Researcher: This site, on a DUF4252 domain-containing protein from a Saprospiraceae bacterium, mixes greasy strands and helices with acidic side chains. A binder has to cover the nonpolar surface without stranding those charges away from water.

The target sequence is: MKPIATILIFFLFISSSFSQSLSPDKFINKIKKEDSAFAFTVPGWLIRAASGFATRDLEDKERRIVQELTSHIKKLRFVVAETLPDNFDETFSSLKFYMSKNNYESLIQVRDEGNNVNLWAKFDDDIIKRLVISVIGEEESVVLNIKSNLNMAVLERMEFFKEWKDMP

The starting minibinder, 78 residues long, is: MKKYASIISTFLNLLGEFYREFKKADSEEEREEIFKKYSDKLDEFADKNDSDEFKILKRLFKILIEAVVIEAEEESEE

Backbone model:
């Protein structure tokens, strides 16, 4: 057998062994096909409009922080479902593979009382470009995908973020 | 990390429960009751966690459920 044919056969075998890559948007799309699923997309202009009304009663410090956070959110998608696709373990592995190959950092990965909580963030220098949160539970699962242009300096003013960043 | 994971899962589960009930509601009166119900649930949870960060998360949650209401009103006017 020629070396080239052997290499091609081996490459095909390796390719078939890889988990498929599945972006956060496609991951949400698969979950929203469940009969029990509801999905919602919030455009950035709606977040800013709602923020303008919802912060009028806040003191200056809290109002400025909330308005700065919301002013840098470009789009938000979420899905909630009581059931998951039949091949969910494979689907979730495909998402994790995508995250590892697309410069997402896993910031939270915790199992808490039947909930599998994951939080990933994609950075461009000091800017959060994407934040993905999944809560996979026994009775309900929720996935949130946020597209943003949020500077880390805004989060560093929050004591909770400083504690979280320093955790092992 | 377990504290923050618990807060995150509570917020997202409340959001998910809100949205499912809101979408299944048959009347504007039902939708208003559901909005108030989940606003109250969030306020109760927030009162147990008195921090500046949690006040911000509470407000972000209220912004999201308001956005759901606004979009639903626009769809019904079509």
């Amino acid at each position: 057998m020629k070396p080239i044919a052997t290499i091609l056969i081996f490459f095909l075998f390796i390719s078939s062994s890889f988990s498929q890559s599945l972006s956060p948007d496609k991951f949400i799309n698969k979950i929203k096909k469940e009969d029990s699923a509801f999905a919602f997309t919030v455009p950035g202009w709606l977040i800013r409009a709602a923020s303008g009304f919802a912060t009028r009663d806040l003191e200056d410090k809290e109002r400025r922080i909330v308005q700065e956070l919301t002013s840098h959110i470009k789009k938000l998608r979420f899905v909630v479902a009581e059931t998951l696709p039949d091949n969910f373990d494979e689907t979730f592995s495909s998402l994790k593979f995508y995250m590892s190959k697309n410069n997402y950092e896993s910031l939270i990965q915790v199992r808490d009382e039947g909930n599998n909580v994951n939080l990933w963030a994609k950075f461009d220098d000091d800017i959060i470009k994407r934040l993905v949160i999944s809560v996979i539970g026994e009775e309900e699962s929720v996935v949130l995908n946020i597209k943003s242009n949020l500077n880390m300096a805004v989060l560093e003013r929050m004591e909770f973020f400083k504690e979280w960043k320093d955790m092992p | 990390m377990k504290k923050y994971a618990s807060i995150i899962s509570t917020f997202l589960n409340l959001l998910g429960e809100f949205y499912r009930e809101f979408k299944k509601a048959d009347s504007e009166e039902e939708r208003e009751e559901i909005f108030k119900k989940y606003s109250d649930k969030l306020d109760e949870f927030a009162d147990k966690n008195d921090s500046d960060e949690f006040k911000i998360l509470k407000r972000l949650f209220k912004i999201l459920i308001e956005a759901v209401v606004i979009e639903a009103e626009e769809e019904s006017e079509e």

Modeller: Its first and third helices face the target. All the structures and outcomes I describe are predictions, and real binding may differ.

Researcher: Take binder leucine 12 to tyrosine with lysine 23 to leucine: a help, a hindrance, or neither?

Modeller: A predicted hindrance, so the starting design remains the incumbent, our best so far. In its first helix, Leu12 rests against target Ile133, Val135 and Val142, and Lys23 against target Phe38. The mutant cannot be placed reliably, so its contacts are unknown and neither mutation can be singled out.

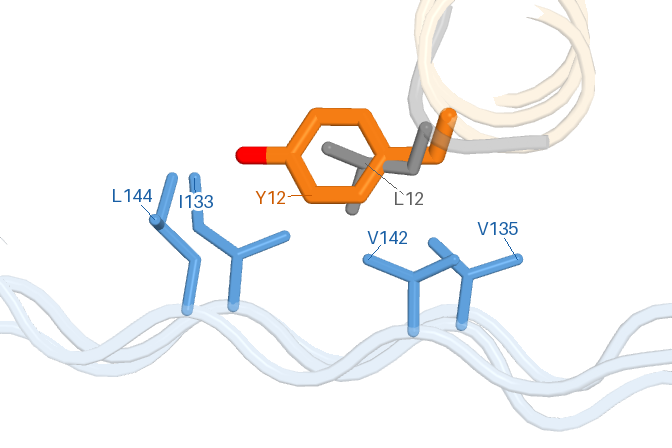
Leucine 12 to tyrosine, with the old side chain gray, the new one orange, and target Ile133, Val135, Val142 and Leu144 blue. Here and below, any dashes link polar atoms that lie close in one sampled model; the description keeps to bonds found in a majority of the models.

Researcher: Up, down, or flat: how does leucine 12 to arginine with aspartate 52 to serine affect binding?

Modeller: Up, in the prediction, and both mutations carry forward. Arg12 still lies against target Val135 and Val142, and adds hydrogen bonds to Asn115 and the Glu140 backbone. In the binder's third helix, Asp52 sat near the like charge of target Glu62, whereas Ser52 hydrogen bonds to it. Either the added bonding or the relieved repulsion could account for the gain.

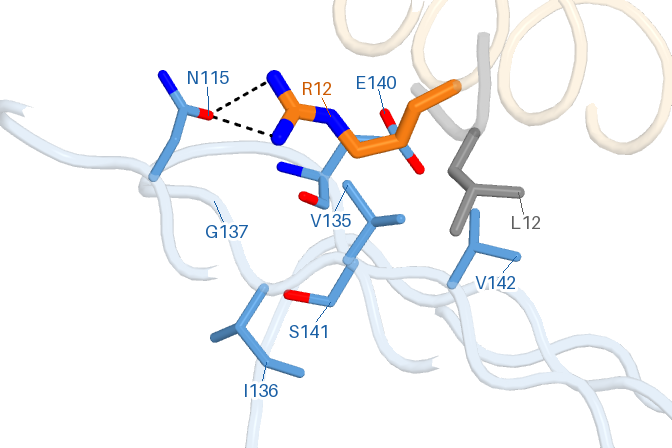
Leucine 12 to arginine, with target Asn115, Val135, Glu140 and Val142.

Researcher: Say whether tyrosine 19 to arginine with arginine 20 to glutamine raises binding.

Modeller: It doesn't; predicted binding falls. The salt bridges to target Glu82 and Glu140 pass from binder position 20 to Arg19, while Gln20 hardly reaches them. Arg19 keeps the tyrosine's contacts with target Phe38 and Val80 but loses Phe78. Moving the charge may sacrifice nonpolar packing for little return.

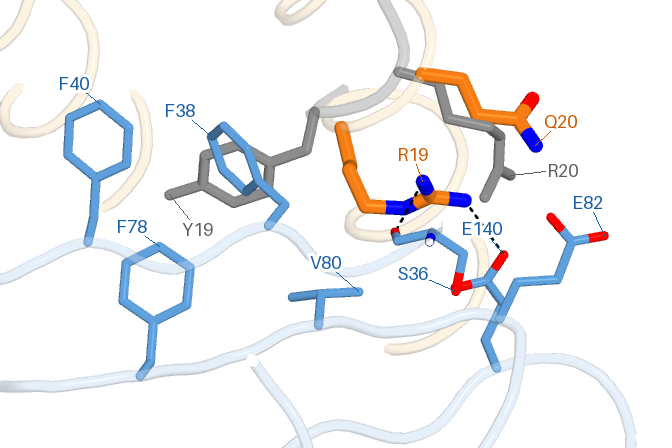
Tyrosine 19 to arginine and arginine 20 to glutamine, with target Phe38, Phe78, Val80, Glu82 and Glu140.

Researcher: How should leucine 57 to phenylalanine rank against the incumbent?

Modeller: Above it in predicted binding, so Phe57 stays. Leu57, in the third helix, only grazed target Met158. The larger ring settles against both Met158 and Phe160, probably filling nonpolar space that leucine left open, although neighbouring binder Ile56 loses its own contact with that methionine.

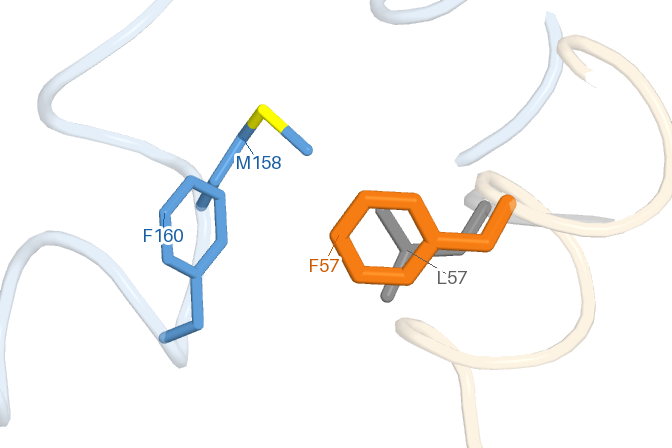
Leucine 57 to phenylalanine, with target Met158 and Phe160.

Researcher: What is expected of tyrosine 4 to leucine with glycine 16 to valine?

Modeller: Probably diminished binding, by the prediction. Tyr4, early in the first helix, hydrogen bonds to target Glu159 and nestles against Phe160, Glu163 and Trp164. Leu4 meets just target Ile108 and Phe160. Val16 fits more closely against target Val80 and Glu140 than glycine did, but contacts shift along the helix, so blame is hard to assign.

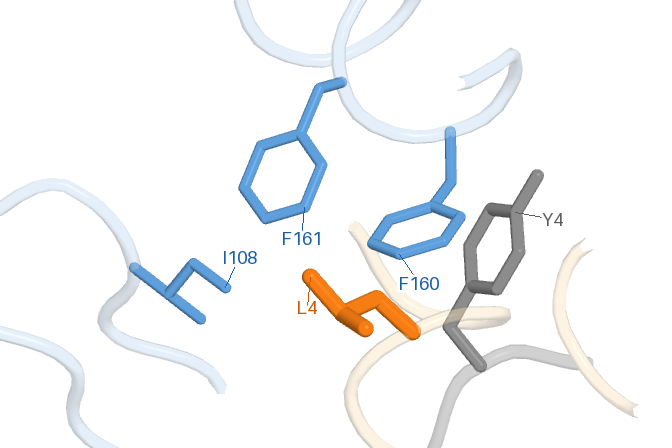
Tyrosine 4 to leucine, with the old binder laid onto the new pose beside target Ile108, Phe160 and Phe161.

Researcher: If the incumbent acquires isoleucine 63 to serine, which way would binding move?

Modeller: Probably nowhere; the prediction is about flat, and the incumbent stays. Ile63, in the third helix, touches target Ile47, Ala50, Ser51, Ala54 and Thr70. Serine keeps Ala50 and Ser51 and hydrogen bonds to the Ser51 backbone, which may offset the lost packing.

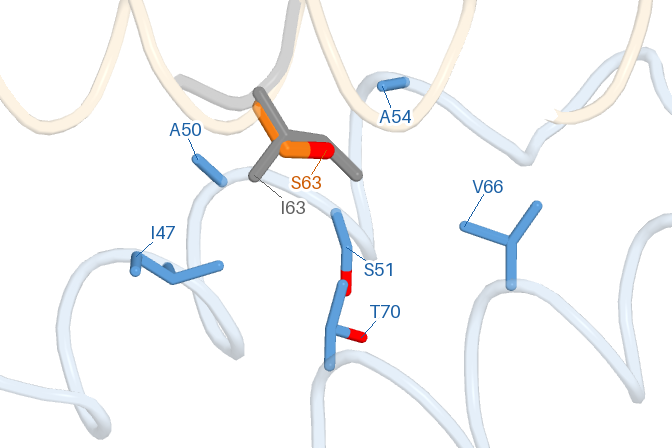
Isoleucine 63 to serine, with target Ile47, Ala50, Ser51, Ala54 and Thr70.

Researcher: What is your verdict on tyrosine 4 to leucine alone?

Modeller: A hindrance to modelled binding. Of the tyrosine's target partners, leucine retains only Phe160, and it has no hydroxyl to offer Glu159. This spot appears to suit a broad ring with a polar tip.

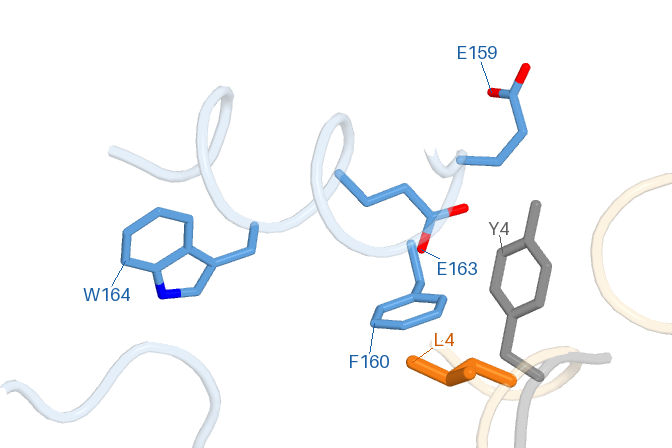
Tyrosine 4 to leucine, with target Glu159, Phe160, Glu163 and Trp164.

Researcher: Up, down, or flat for leucine 15 to phenylalanine with isoleucine 63 to serine?

Modeller: Far down, as computed. Leu15, in the first helix, sits on target strand residues Phe78, Val80 and Val142, and the mutant has no dependable bound arrangement to compare. Since Ser63 alone makes little difference, suspicion falls on Phe15, perhaps too bulky there, or on the combination.

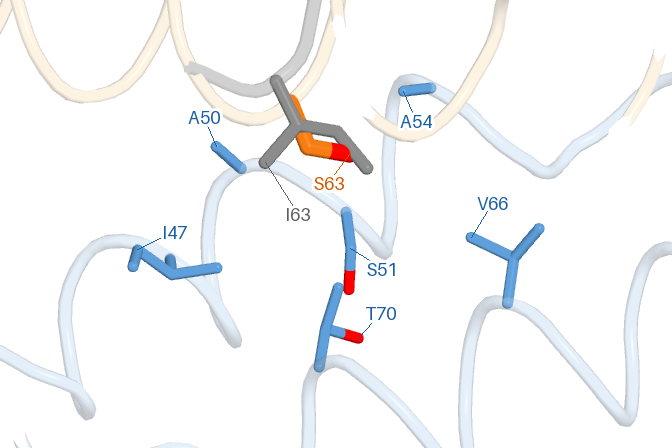
Isoleucine 63 to serine, one mutation of this pair, with target Ile47, Ala50, Ser51 and Ala54.

Researcher: Does isoleucine 63 to valine raise binding?

Modeller: It doesn't; it is predicted to lower it. Valine keeps target Ile47, Ala50 and Ser51 but falls short of Ala54 and Thr70. Like serine it gives up packing, but its side chain cannot form a hydrogen bond in exchange, which may explain the difference.

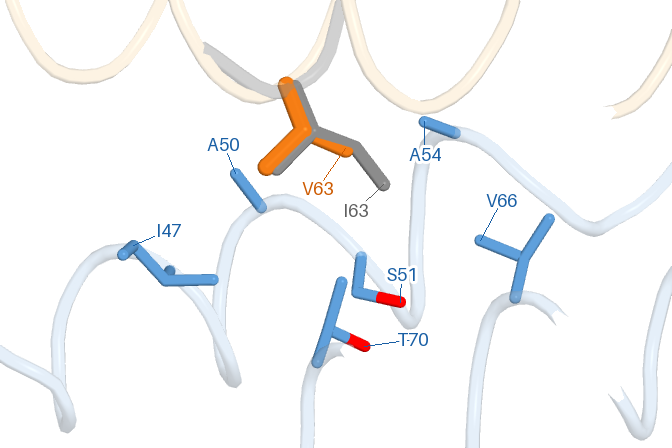
Isoleucine 63 to valine, with target Ile47, Ala50, Ser51, Ala54 and Thr70.

Researcher: Where does methionine 1 to serine rank against the incumbent?

Modeller: Above it in expected binding, and Ser1 is kept. At the binder's tip, either residue hydrogen bonds through its backbone to target Glu163, while serine gives up the contact with target Met167. The contacts don't explain this gain.

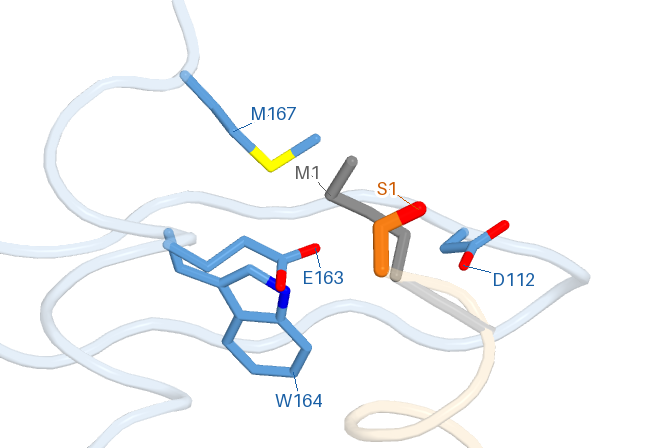
Methionine 1 to serine, with target Asp112, Glu163, Trp164 and Met167.

Researcher: With Ser1 in place, what is the expected outcome of tyrosine 4 to leucine?

Modeller: Greatly diminished binding is predicted. Leu4 touches target Phe160 and Trp164, but again loses Glu163 and the hydrogen bond to Glu159. That supports the tyrosine's importance, though the contacts don't show why the penalty is larger here.

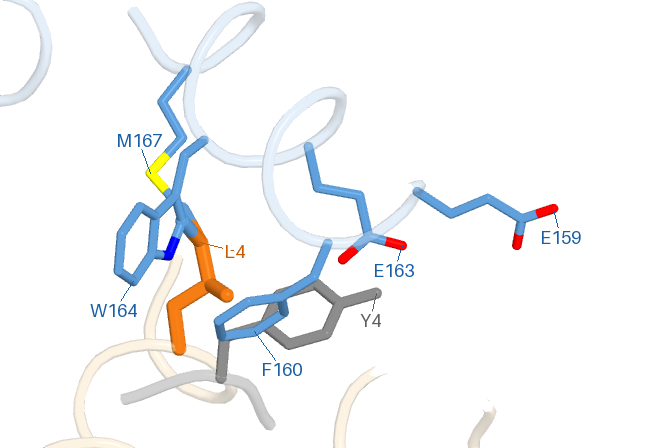
Tyrosine 4 to leucine, with target Glu159, Phe160, Glu163, Trp164 and Met167.

Researcher: Suppose the incumbent acquires tyrosine 19 to glutamate. Where would binding go?

Modeller: Steeply downward, the prediction says. Tyr19 leans on target Phe38 and Val80, while the mutant's placement is too uncertain to read. I infer that a carboxylate suits neither that greasy patch nor the nearby target Glu82 and Glu140.

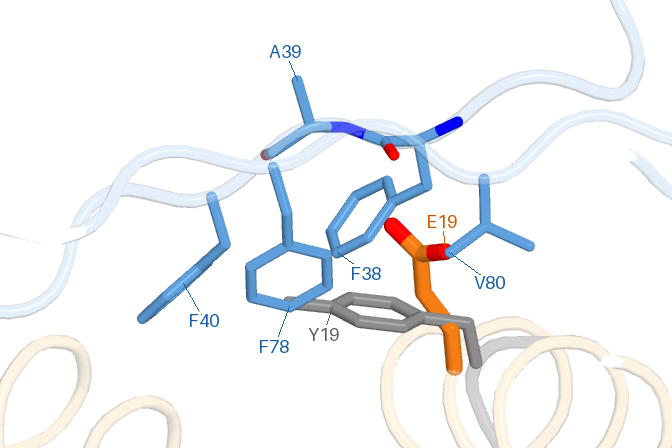
Tyrosine 19 to glutamate, with the mutant laid onto the earlier design's pose beside target Phe38, Phe40, Phe78 and Val80.

Researcher: Is serine 9 to glycine a help, a hindrance, or neither?

Modeller: Neither, really, for predicted binding, so Ser9 stays in the first helix. Its hydrogen bond to target Asn115 disappears in the mutant, but the backbone of binder Ala5 picks up that partner, which may compensate.

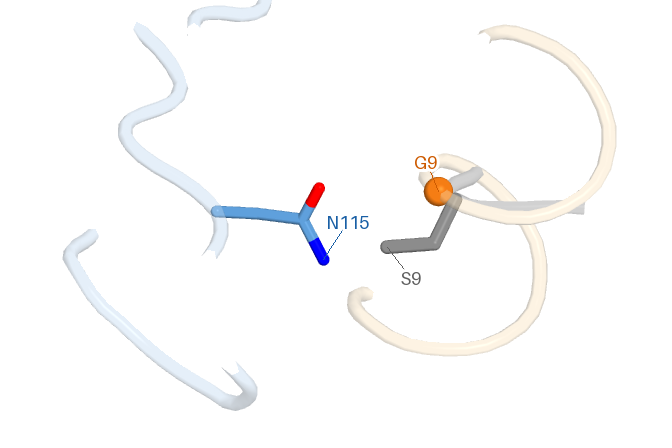
Serine 9 to glycine, with target Asn115.

Researcher: Does alanine 72 to proline send binding up, down, or leave it flat?

Modeller: Down, as modelled. Both residues merely brush target Phe40, late in the binder's third helix. Binder Glu71 loses its hold on that ring, although binder Glu75 gains a salt bridge to target Lys32 and a backbone hydrogen bond to Ala39. Proline lacks the amide hydrogen a helix relies on, so distortion may outweigh those gains.

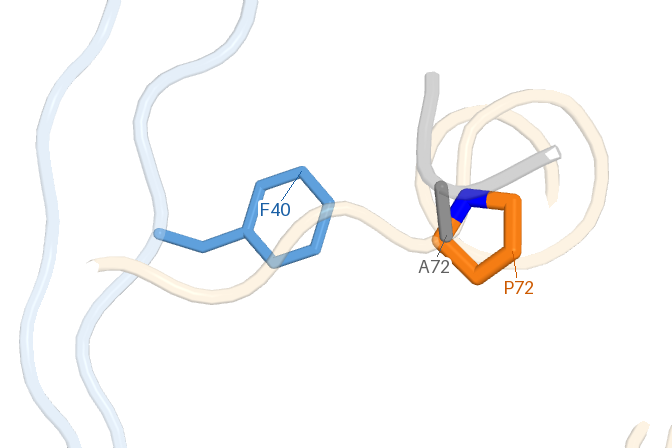
Alanine 72 to proline, with target Phe40.

Researcher: Say whether lysine 62 to glutamine with isoleucine 63 to serine raises binding.

Modeller: It does in the prediction, and both are kept. Lys62 had no consistent partner, and Gln62 only skims target Ala54. Ser63 again trades packing for a hydrogen bond to the target's Ser51 backbone, while binder Arg59 gains contact with target Ala54 and Thr55. Ser63 alone is neutral in an earlier incumbent, so Gln62 or the pairing may be responsible.

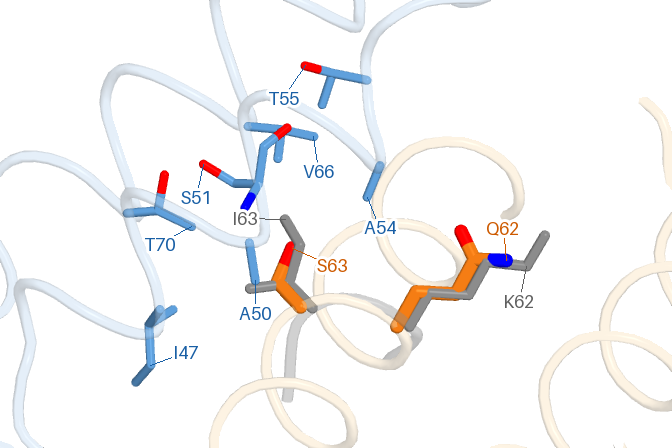
Isoleucine 63 to serine and lysine 62 to glutamine, with target Ala50, Ser51, Ala54 and Thr55.

Researcher: How should tyrosine 19 to methionine rank against the incumbent?

Modeller: Above it in computed binding, so Met19 is adopted. Tyr19 lay along target Ser36, Ala37, Phe38 and Val80, hydrogen bonding to the Ser36 backbone. Methionine keeps Val80 and turns to target Phe40 and Phe78. A flexible, uncharged chain seems to suit this aromatic patch, consistent with the setbacks for mutants carrying arginine or glutamate here.

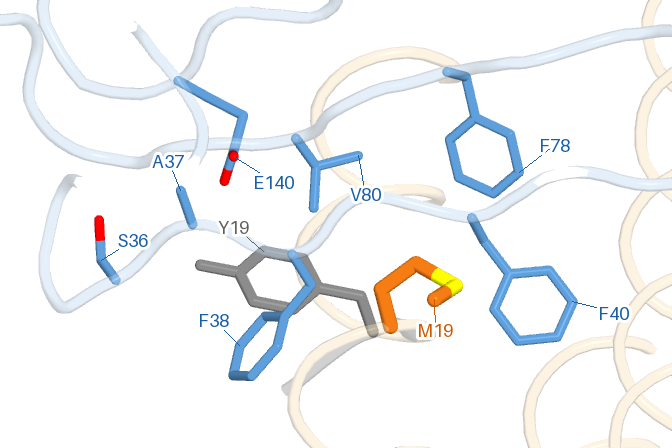
Tyrosine 19 to methionine, with target Ser36, Phe38, Phe40, Phe78 and Val80.

Researcher: Which design is best overall?

Modeller: This one, carrying Ser1, Arg12, Met19, Ser52, Phe57, Gln62 and Ser63. Its predicted binding is far better than the starting design's, and its interface is modelled with confidence.

Its sequence is: SKKYASIISTFRNLLGEFMREFKKADSEEEREEIFKKYSDKLDEFADKNDSSEFKIFKRLFQSLIEAVVIEAEEESEE

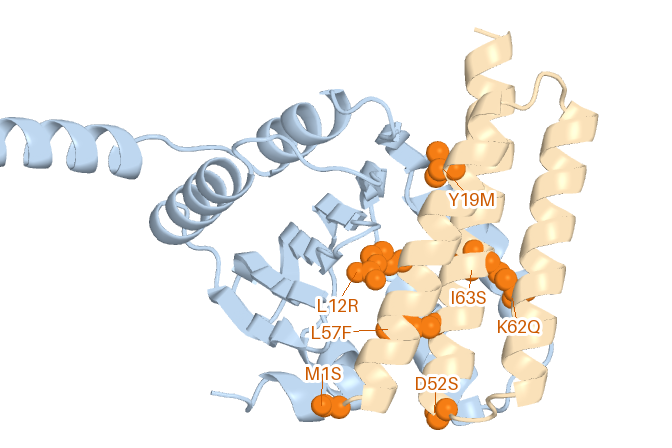
The whole final complex, with the target pale blue, the binder pale orange, and side chains that differ from the start as orange spheres.

Researcher: So what does this target want from a binder?

Modeller: The predictions favor a nonpolar centre of well-fitted side chains. Binder Leu15 and Met19 cover the target strands around Phe78 and Val80, joined by the unvaried binder Leu64 and Val68. Binder Phe57 and Tyr4 bring rings to target Phe160, with the tyrosine also bonding to Glu159.

Around that centre they favor polar partners: binder Arg12 by target Asn115 and Glu140, binder Arg20 by target Glu82 and Glu140, and neutral binder Ser52 by target Glu62, though none is assessed alone. Binder position 63 accepts isoleucine or serine, with serine favored alongside Gln62.

In the binder, they argue against leucine at 4, charge at 19, valine at 63, proline at 72, Tyr12 paired with Leu23, and probably phenylalanine at 15.